# Designing a minibinder for an N-acetyltransferase domain-containing protein

Our target is an N-acetyltransferase domain-containing protein from Gammaproteobacteria.

Target sequence: MGITAPTPLTSEHNLADFCCSDHGMNEWLKKKALKNHSSGLSRVYVICIANTRQVIGYYCLSTGSIQRNLAPGAMRHNAPESLPVVVLGRLAIDQAWAGKGLGVALLKDAVYRTMSIAQQVGVRALIVHALDDSVRNFYLKYAFVPSPFQSLTLLYPITLE

Starting minibinder: MKYDQKLYSKKQRELWFEGSKPILEKGAKKVLSGEMTLKELKEEYGFLEDELKEVLKEYGLDE

A model of the two together, with the target as the first chain:
Amino acid sequence: MGITAPTPLTSEHNLADFCCSDHGMNEWLKKKALKNHSSGLSRVYVICIANTRQVIGYYCLSTGSIQRNLAPGAMRHNAPESLPVVVLGRLAIDQAWAGKGLGVALLKDAVYRTMSIAQQVGVRALIVHALDDSVRNFYLKYAFVPSPFQSLTLLYPITLE
Amino acid sequence: MKYDQKLYSKKQRELWFEGSKPILEKGAKKVLSGEMTLKELKEEYGFLEDELKEVLKEYGLDE
Repeated sequence: MGITAPTPLTSEHNLADFCCSDHGMNEWLKKKALKNHSSGLSRVYVICIANTRQVIGYYCLSTGSIQRNLAPGAMRHNAPESLPVVVLGRLAIDQAWAGKGLGVALLKDAVYRTMSIAQQVGVRALIVHALDDSVRNFYLKYAFVPSPFQSLTLLYPITLE
Repeated sequence: MKYDQKLYSKKQRELWFEGSKPILEKGAKKVLSGEMTLKELKEEYGFLEDELKEVLKEYGLDE
């Protein structure tokens, strides 16, 4: 059975059975995500089992800023004191679908969407606040760079060609 | 989503590929063994199409 490409969350999506290993991520998706999505507090993107509305993975994006000194040295050169960013607030996969590369696929989509946004407004990085070292290592593997002053904060630098 | 690969650097595309490769290789091996059809594999991983195409070439399954 196939898997849909990531799409924006709608009220038609079935969230009832979503279960990743983090209780807070499960509860947020089911109780907060649609409201935050529709109100503009966060934009939520989901993947589903093909030809269904059953959500098996999601991530969300919002805007933010970070102080220049939290960024790696290469990003601080000629930078203002506050750097505009996109925040990858959450990324989760249903535990029955874990180990199939879906987390990488969602991350790939989040990075792509951030680069697309950066063509229209100022964005210097996609950032994530990792919960622990295991999560941090996942992002390090995919070209995120840790903050020198907050080791669980990681940045994917955005460069425009 | 259709991914314009030019927005990713060559190094980043390689990282995406290496991260997905182990799982796509398991799928390719299932096709070689007859456990799964090529059509079924392409449908299962359709949004990883770019990475899958490279794996299929390595396994002689590109048609």

Every structure and outcome here is a computer prediction, and none has been tested at the bench.

## 1. Y8S and G19A

We begin with Y8S and G19A in the binder, a pair predicted to diminish binding. The original Tyr8, in a loop, lies against the target's Lys108, Val111, Tyr112 and Met115 and hydrogen-bonds to the Lys108 backbone. Gly19, in the first helix, only grazes target Val104 and Tyr142. The candidate has no reliable placement, perhaps because serine cannot cover the ring's footprint. The starting sequence remains our working design.

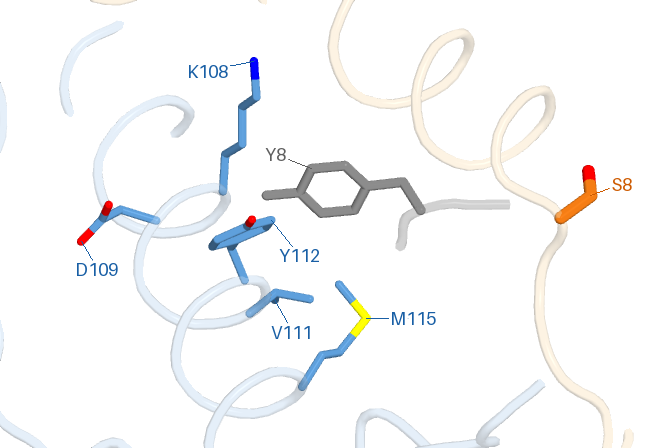
Y8S, overlaid on the earlier pose near target Lys108, Val111, Tyr112 and Met115, with the old side chain gray, the new one orange and target residues blue. Each close-up shows one of several predicted models, with close polar atoms joined by dashes; only those that persist from model to model count as bonds in the text.

## 2. M1D and L7T

The calculation disfavors M1D with L7T. The binder's Met1 and Leu7 both rest on target Tyr112, and Leu7 also reaches Met115. Smaller, more polar side chains plausibly cover that greasy patch less well, though without a trustworthy pose we cannot separate their effects. Neither is kept.

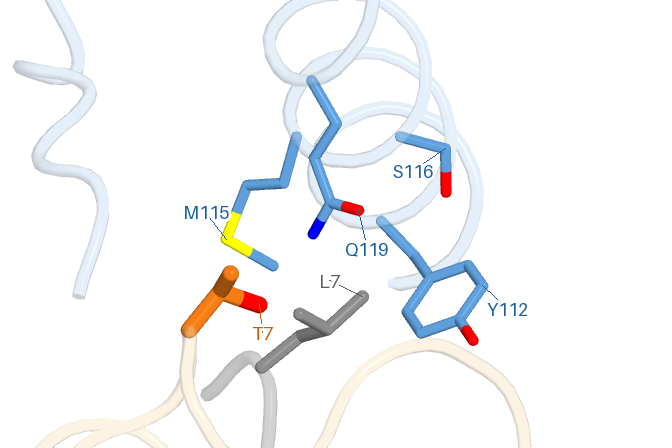
L7T, overlaid on the earlier pose beside target Tyr112, Met115, Ser116 and Gln119.

## 3. Y3R, D4N and Y8V

Y3R, D4N and Y8V together give a predicted loss. Binder Tyr3 normally contacts target Lys108, Asp109 and Tyr112, with a hydrogen bond to Asp109, while Asp4 bonds through its backbone to Tyr112. Removing both aromatic rings may be what leaves the placement uncertain. We drop all three.

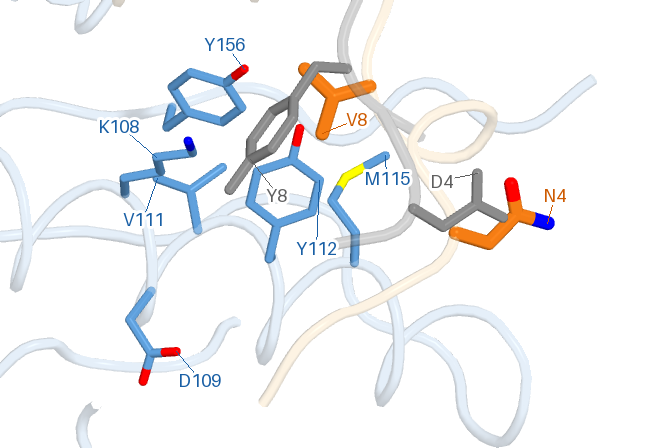
Y8V and D4N with target Lys108, Val111, Tyr112 and Met115.

## 4. Y8R, W16M and Y45H

With Y8R, W16M and Y45H, the binder is less likely to bind, by the model. Its helical Trp16 spans target Leu107, Lys108, Val111 and Tyr142, whereas its Tyr45 just brushes Lys100. Methionine offers less surface than tryptophan, and Arg8 would bring positive charge near target Lys108. Either could matter, but no dependable pose emerges, and the working design stands.

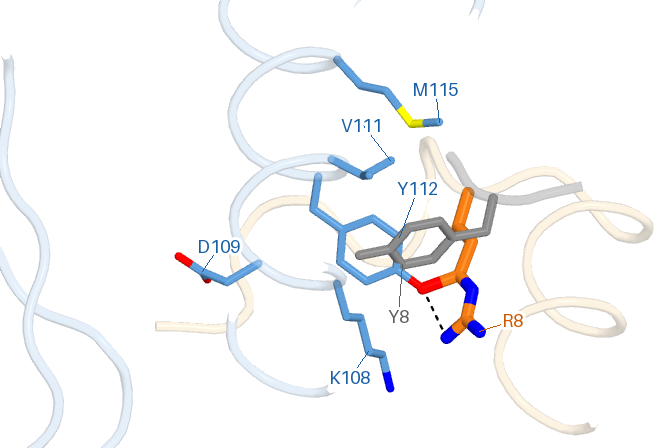
Y8R among target Lys108, Asp109, Val111 and Tyr112.

## 5. K2W, Q5W and Y45D

Next come K2W, Q5W and Y45D, which are disfavored by the calculation. The binder's Lys2, Gln5 and Tyr45 only skim target Tyr112, Lys108 and Lys100, respectively. Such light contacts don't explain why the model can no longer place the binder. This candidate is set aside.

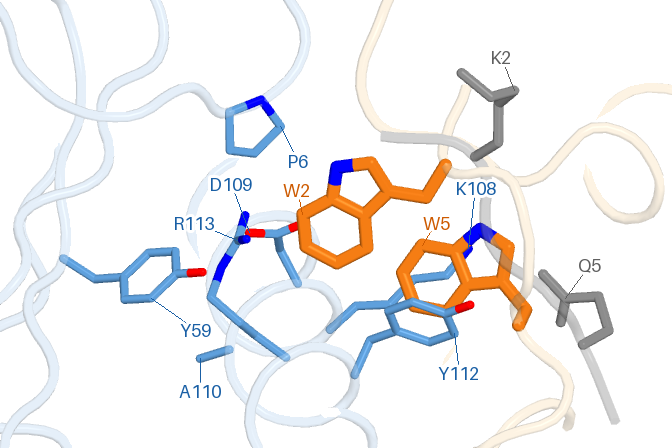
K2W and Q5W, overlaid on the earlier pose near target Pro6, Lys108, Asp109 and Tyr112.

## 6. Q12E

Q12E on its own is predicted to diminish binding. Gln12, in the binder's first helix, leans on target Tyr156 and hydrogen-bonds to it. Glutamate has nearly the same shape, but it is charged and its side chain cannot donate a hydrogen bond. The pose becomes uncertain, suggesting that this spot prefers the neutral amide. Gln12 stays.

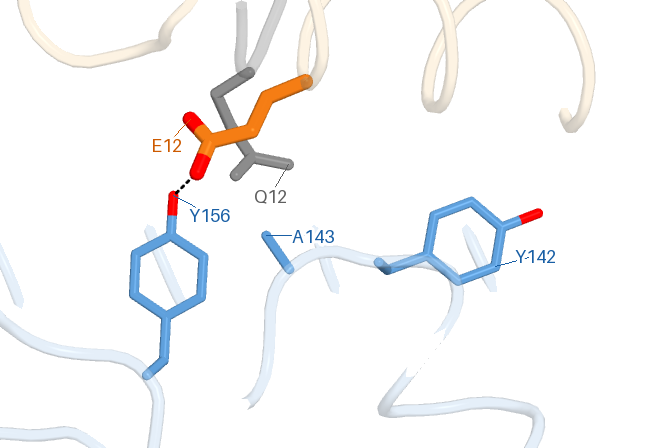
Q12E near target Tyr142, Ala143 and Tyr156.

## 7. Y8F

Y8F on its own is predicted to boost binding. Binder Phe8 keeps tyrosine's contacts with target Lys108, Val111, Tyr112 and Met115, giving up only the hydrogen bond to the Lys108 backbone. So the ring seems to be what counts: the hydroxyl may not repay the cost of shedding its water. This becomes the working design.

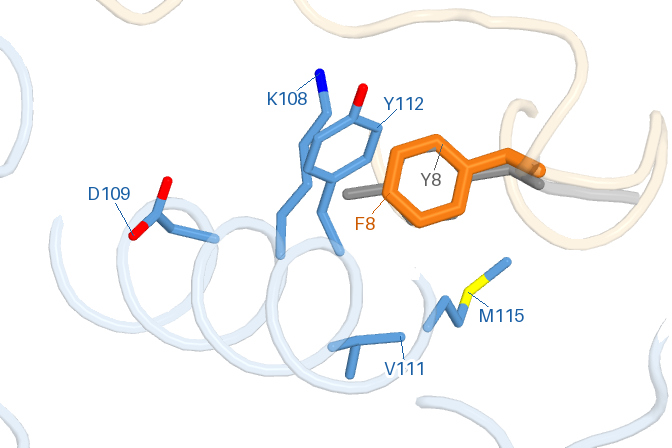
Y8F with target Lys108, Val111, Tyr112 and Met115.

## 8. D4N, F8P and E44K

Combining D4N, F8P and E44K brings a large predicted loss, and the binder's position is unresolved. Its Asp4 had bonded to target Tyr112, and Glu44, in its second helix, had touched target Met1. Proline is a natural suspect, since it removes the Phe8 ring and constrains the loop, but it is not tested alone. Nothing carries forward.

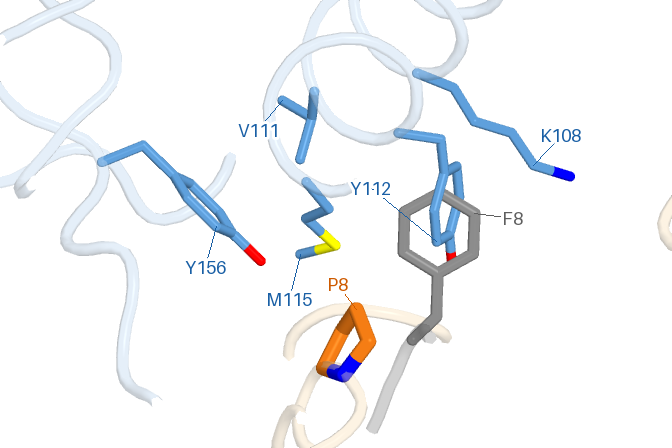
F8P with target Lys108, Val111, Tyr112 and Met115.

## 9. Y3F and G19H

The calculation strongly disfavors Y3F with G19H. Phenylalanine cannot make binder Tyr3's hydrogen bond to target Asp109, and histidine adds bulk where Gly19 sits close to target Val104 and Tyr142. With no credible pose, lost bonding and crowding both remain possible explanations. We keep the working design.

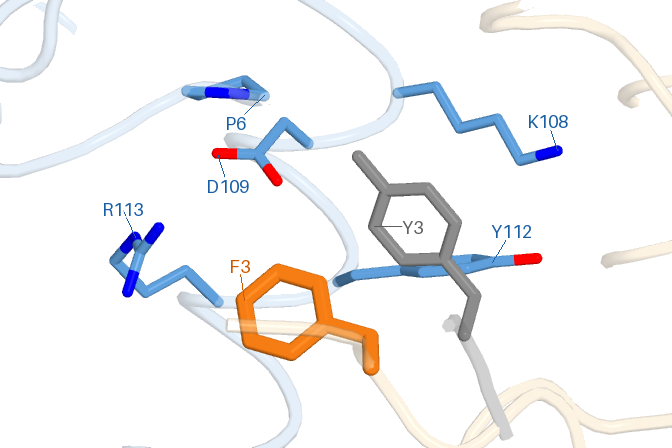
Y3F near target Lys108, Asp109, Tyr112 and Arg113.

## 10. L7W, I23E and L48E

L7W, I23E and L48E make the binder much less likely to bind, by the model. The original side chains lie against target Tyr112, Lys100 and Ala105, respectively. Tryptophan may be too large, and the glutamates put charge where hydrocarbon made the contact. The model finds no convincing arrangement, and all three are discarded.

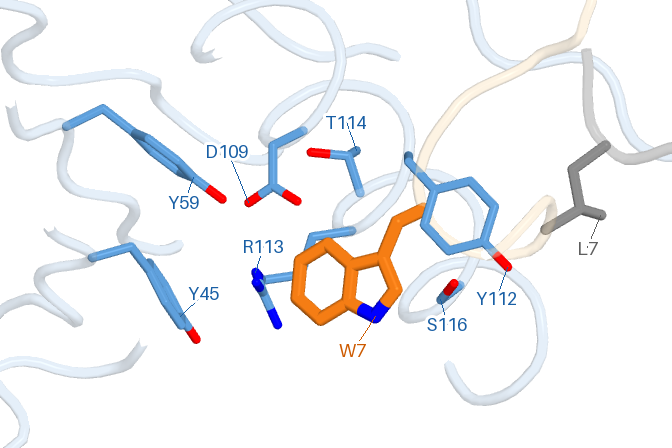
L7W, overlaid on the earlier pose near target Asp109, Tyr112, Arg113 and Ser116.

## 11. D4N and E44M

For D4N with E44M, we see a predicted gain. Binder Asn4 retains aspartate's contact and backbone hydrogen bond with target Tyr112. Where Glu44 touched target Met1, Met44 rests on Gly2 and forms a backbone-to-backbone hydrogen bond with Ile3. That closer hold on the target's N-terminus may help, although the substitutions aren't separated. Both join the working design.

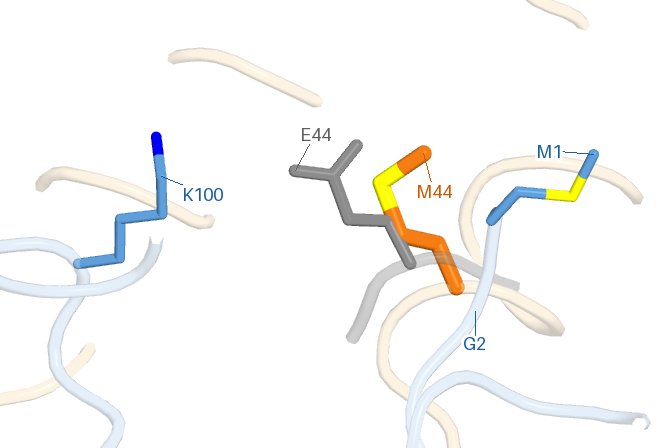
E44M beside target Met1, Gly2 and Lys100.

## 12. L7I, F47L and E51Q

L7I, F47L and E51Q are predicted to diminish binding sharply. Binder Leu7 had contacted target Tyr112 and Met115, and Phe47 had covered target Ile3 through Pro6 and Ala105. Glu51, in the binder's third helix, had formed a salt bridge with target Lys108, which neutral glutamine cannot do. That loss, or isoleucine's different branching, could explain the uncertain pose. None is retained.

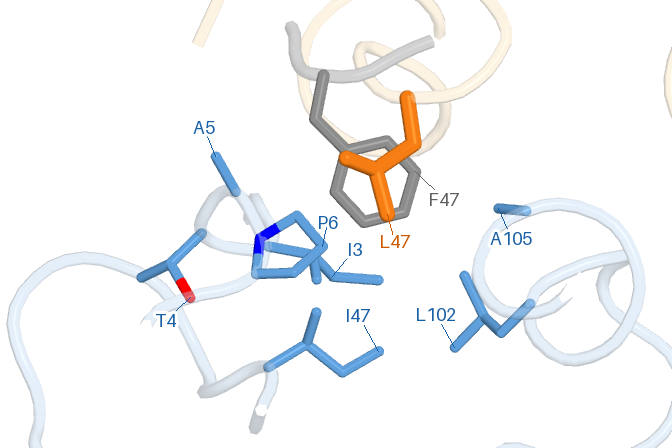
F47L among target Ile3, Thr4, Ala5, Pro6 and Ala105.

## 13. G46I and L48F

The calculation favors G46I with L48F, both in a binder loop. Gly46 had no consistent partner, but isoleucine reaches target Thr4 and Ala5. Phe48 extends leucine's contact with target Ala105 to Val104 and Lys108. The added nonpolar surface probably helps.

Elsewhere, binder Glu43 gains a backbone hydrogen bond with target Ile3, and binder Met1 moves from target Tyr112 to Pro6. Binder Phe8 and Met44 lose target Met115 and Gly2, respectively. We carry both substitutions forward.

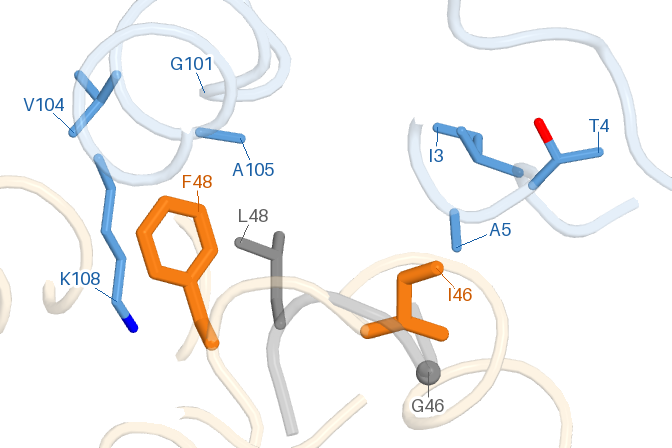
L48F and G46I with target Thr4, Ala5, Val104, Ala105 and Lys108.

## 14. E14K, G19A and F47L

E14K, G19A and F47L together are predicted to boost binding. Binder Ala19 settles against target Tyr142, which glycine only grazed, and alanine also suits a helix. Binder Leu47 loses phenylalanine's contact with target Ile47 but keeps Pro6, Ala105 and a backbone hydrogen bond to Lys108. Position 14 has no lasting target contact either way.

Binder Tyr45 now bonds to the target's Lys100 backbone and Ile46 reaches target Ile3, while a few contacts fade, including binder Phe8's with target Val111. All three enter the working design. Notice that G19A and F47L each appeared in disfavored candidates: a group's outcome is no verdict on each member.

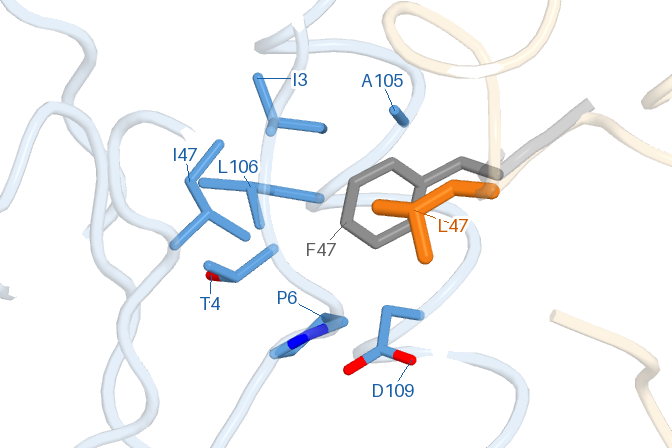
F47L near target Pro6, Ile47, Ala105 and Asp109.

## 15. L7Q and Q12M

A large predicted loss follows L7Q with Q12M. Binder Leu7 had nestled against target Tyr112, Ser116 and Gln119, but glutamine only skims Met115, Ser116 and Gln119. Binder Met12 loses glutamine's contact with target Met115 and its hydrogen bond to Tyr156, and Ile46 slips off target Ile3. The polar and nonpolar side chains seem better suited to their original places, so we leave them there.

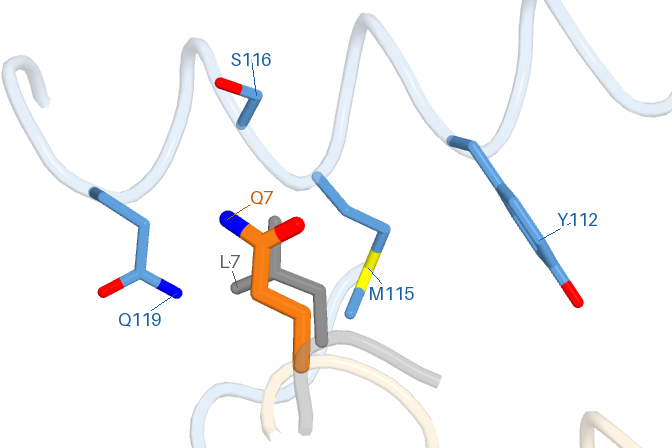
L7Q beside target Tyr112, Met115, Ser116 and Gln119.

## 16. Q12F and M44F

Q12F with M44F is strongly disfavored by the calculation. Yet both rings find partners. Binder Phe12 meets target Val111, Tyr142 and Tyr156, and Phe44 extends methionine's contact with target Trp97 to Ile3, Lys100 and Leu102.

However, the hydrogen bond to target Tyr156 disappears, and binder Leu15, Trp16 and Ile46 lose target Tyr142, Val111 and Ile3, respectively. The rings may be displacing their neighbors. Neither is kept.

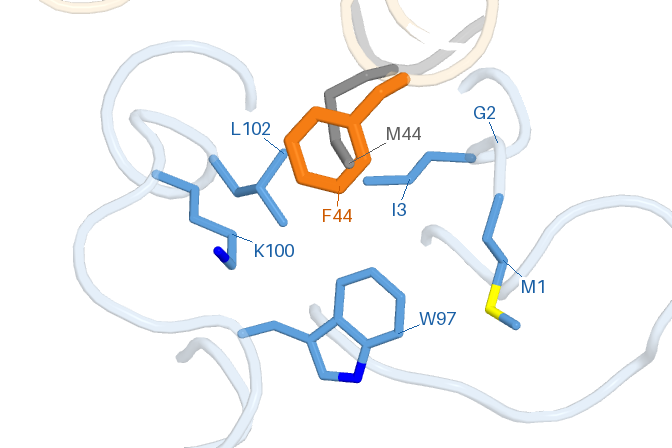
M44F among target Ile3, Trp97, Lys100 and Leu102.

## What this target wants from a binder

The best design is candidate 14, carrying D4N, Y8F, E14K, G19A, E44M, G46I, F47L and L48F. By the model, it is far more likely to bind than the start, and its interface is confidently predicted.

Final sequence: MKYNQKLFSKKQRKLWFEASKPILEKGAKKVLSGEMTLKELKEMYILFEDELKEVLKEYGLDE

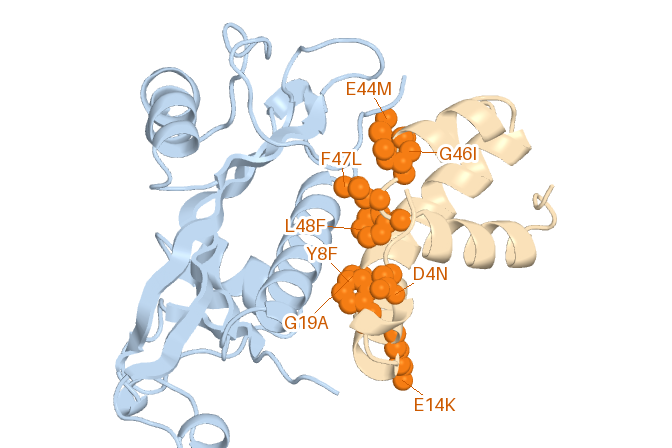
The final complex, with the target pale blue, the binder pale orange and side chains that differ from the start as orange spheres.

The predictions favor nonpolar coverage of the target helix bearing Ala105, Lys108 and Tyr112. On the binder, that means phenylalanine at 8, where the hydroxyl is dispensable, along with Leu7, Trp16 and Phe48. Binder Met44, Ile46 and Leu47 extend the interface to target Trp97 and the N-terminal loop, while small Ala19 fits against target Tyr142.

The favored designs also keep specific polar links from binder to target: Tyr3 to Asp109, the backbone at position 4 to Tyr112, Gln12 to Tyr156, and Glu51 to Lys108. The evidence is clearest for Gln12, where every replacement tried appears in a disfavored candidate and glutamate is disfavored alone.

The predictions argue against nonaromatic residues at binder position 8, replacing Leu7, putting charge on nonpolar contacts, and adding bulk that displaces neighbors. These cautions come mostly from grouped substitutions, so they describe what the calculation tends to favor, with individual contributions still uncertain.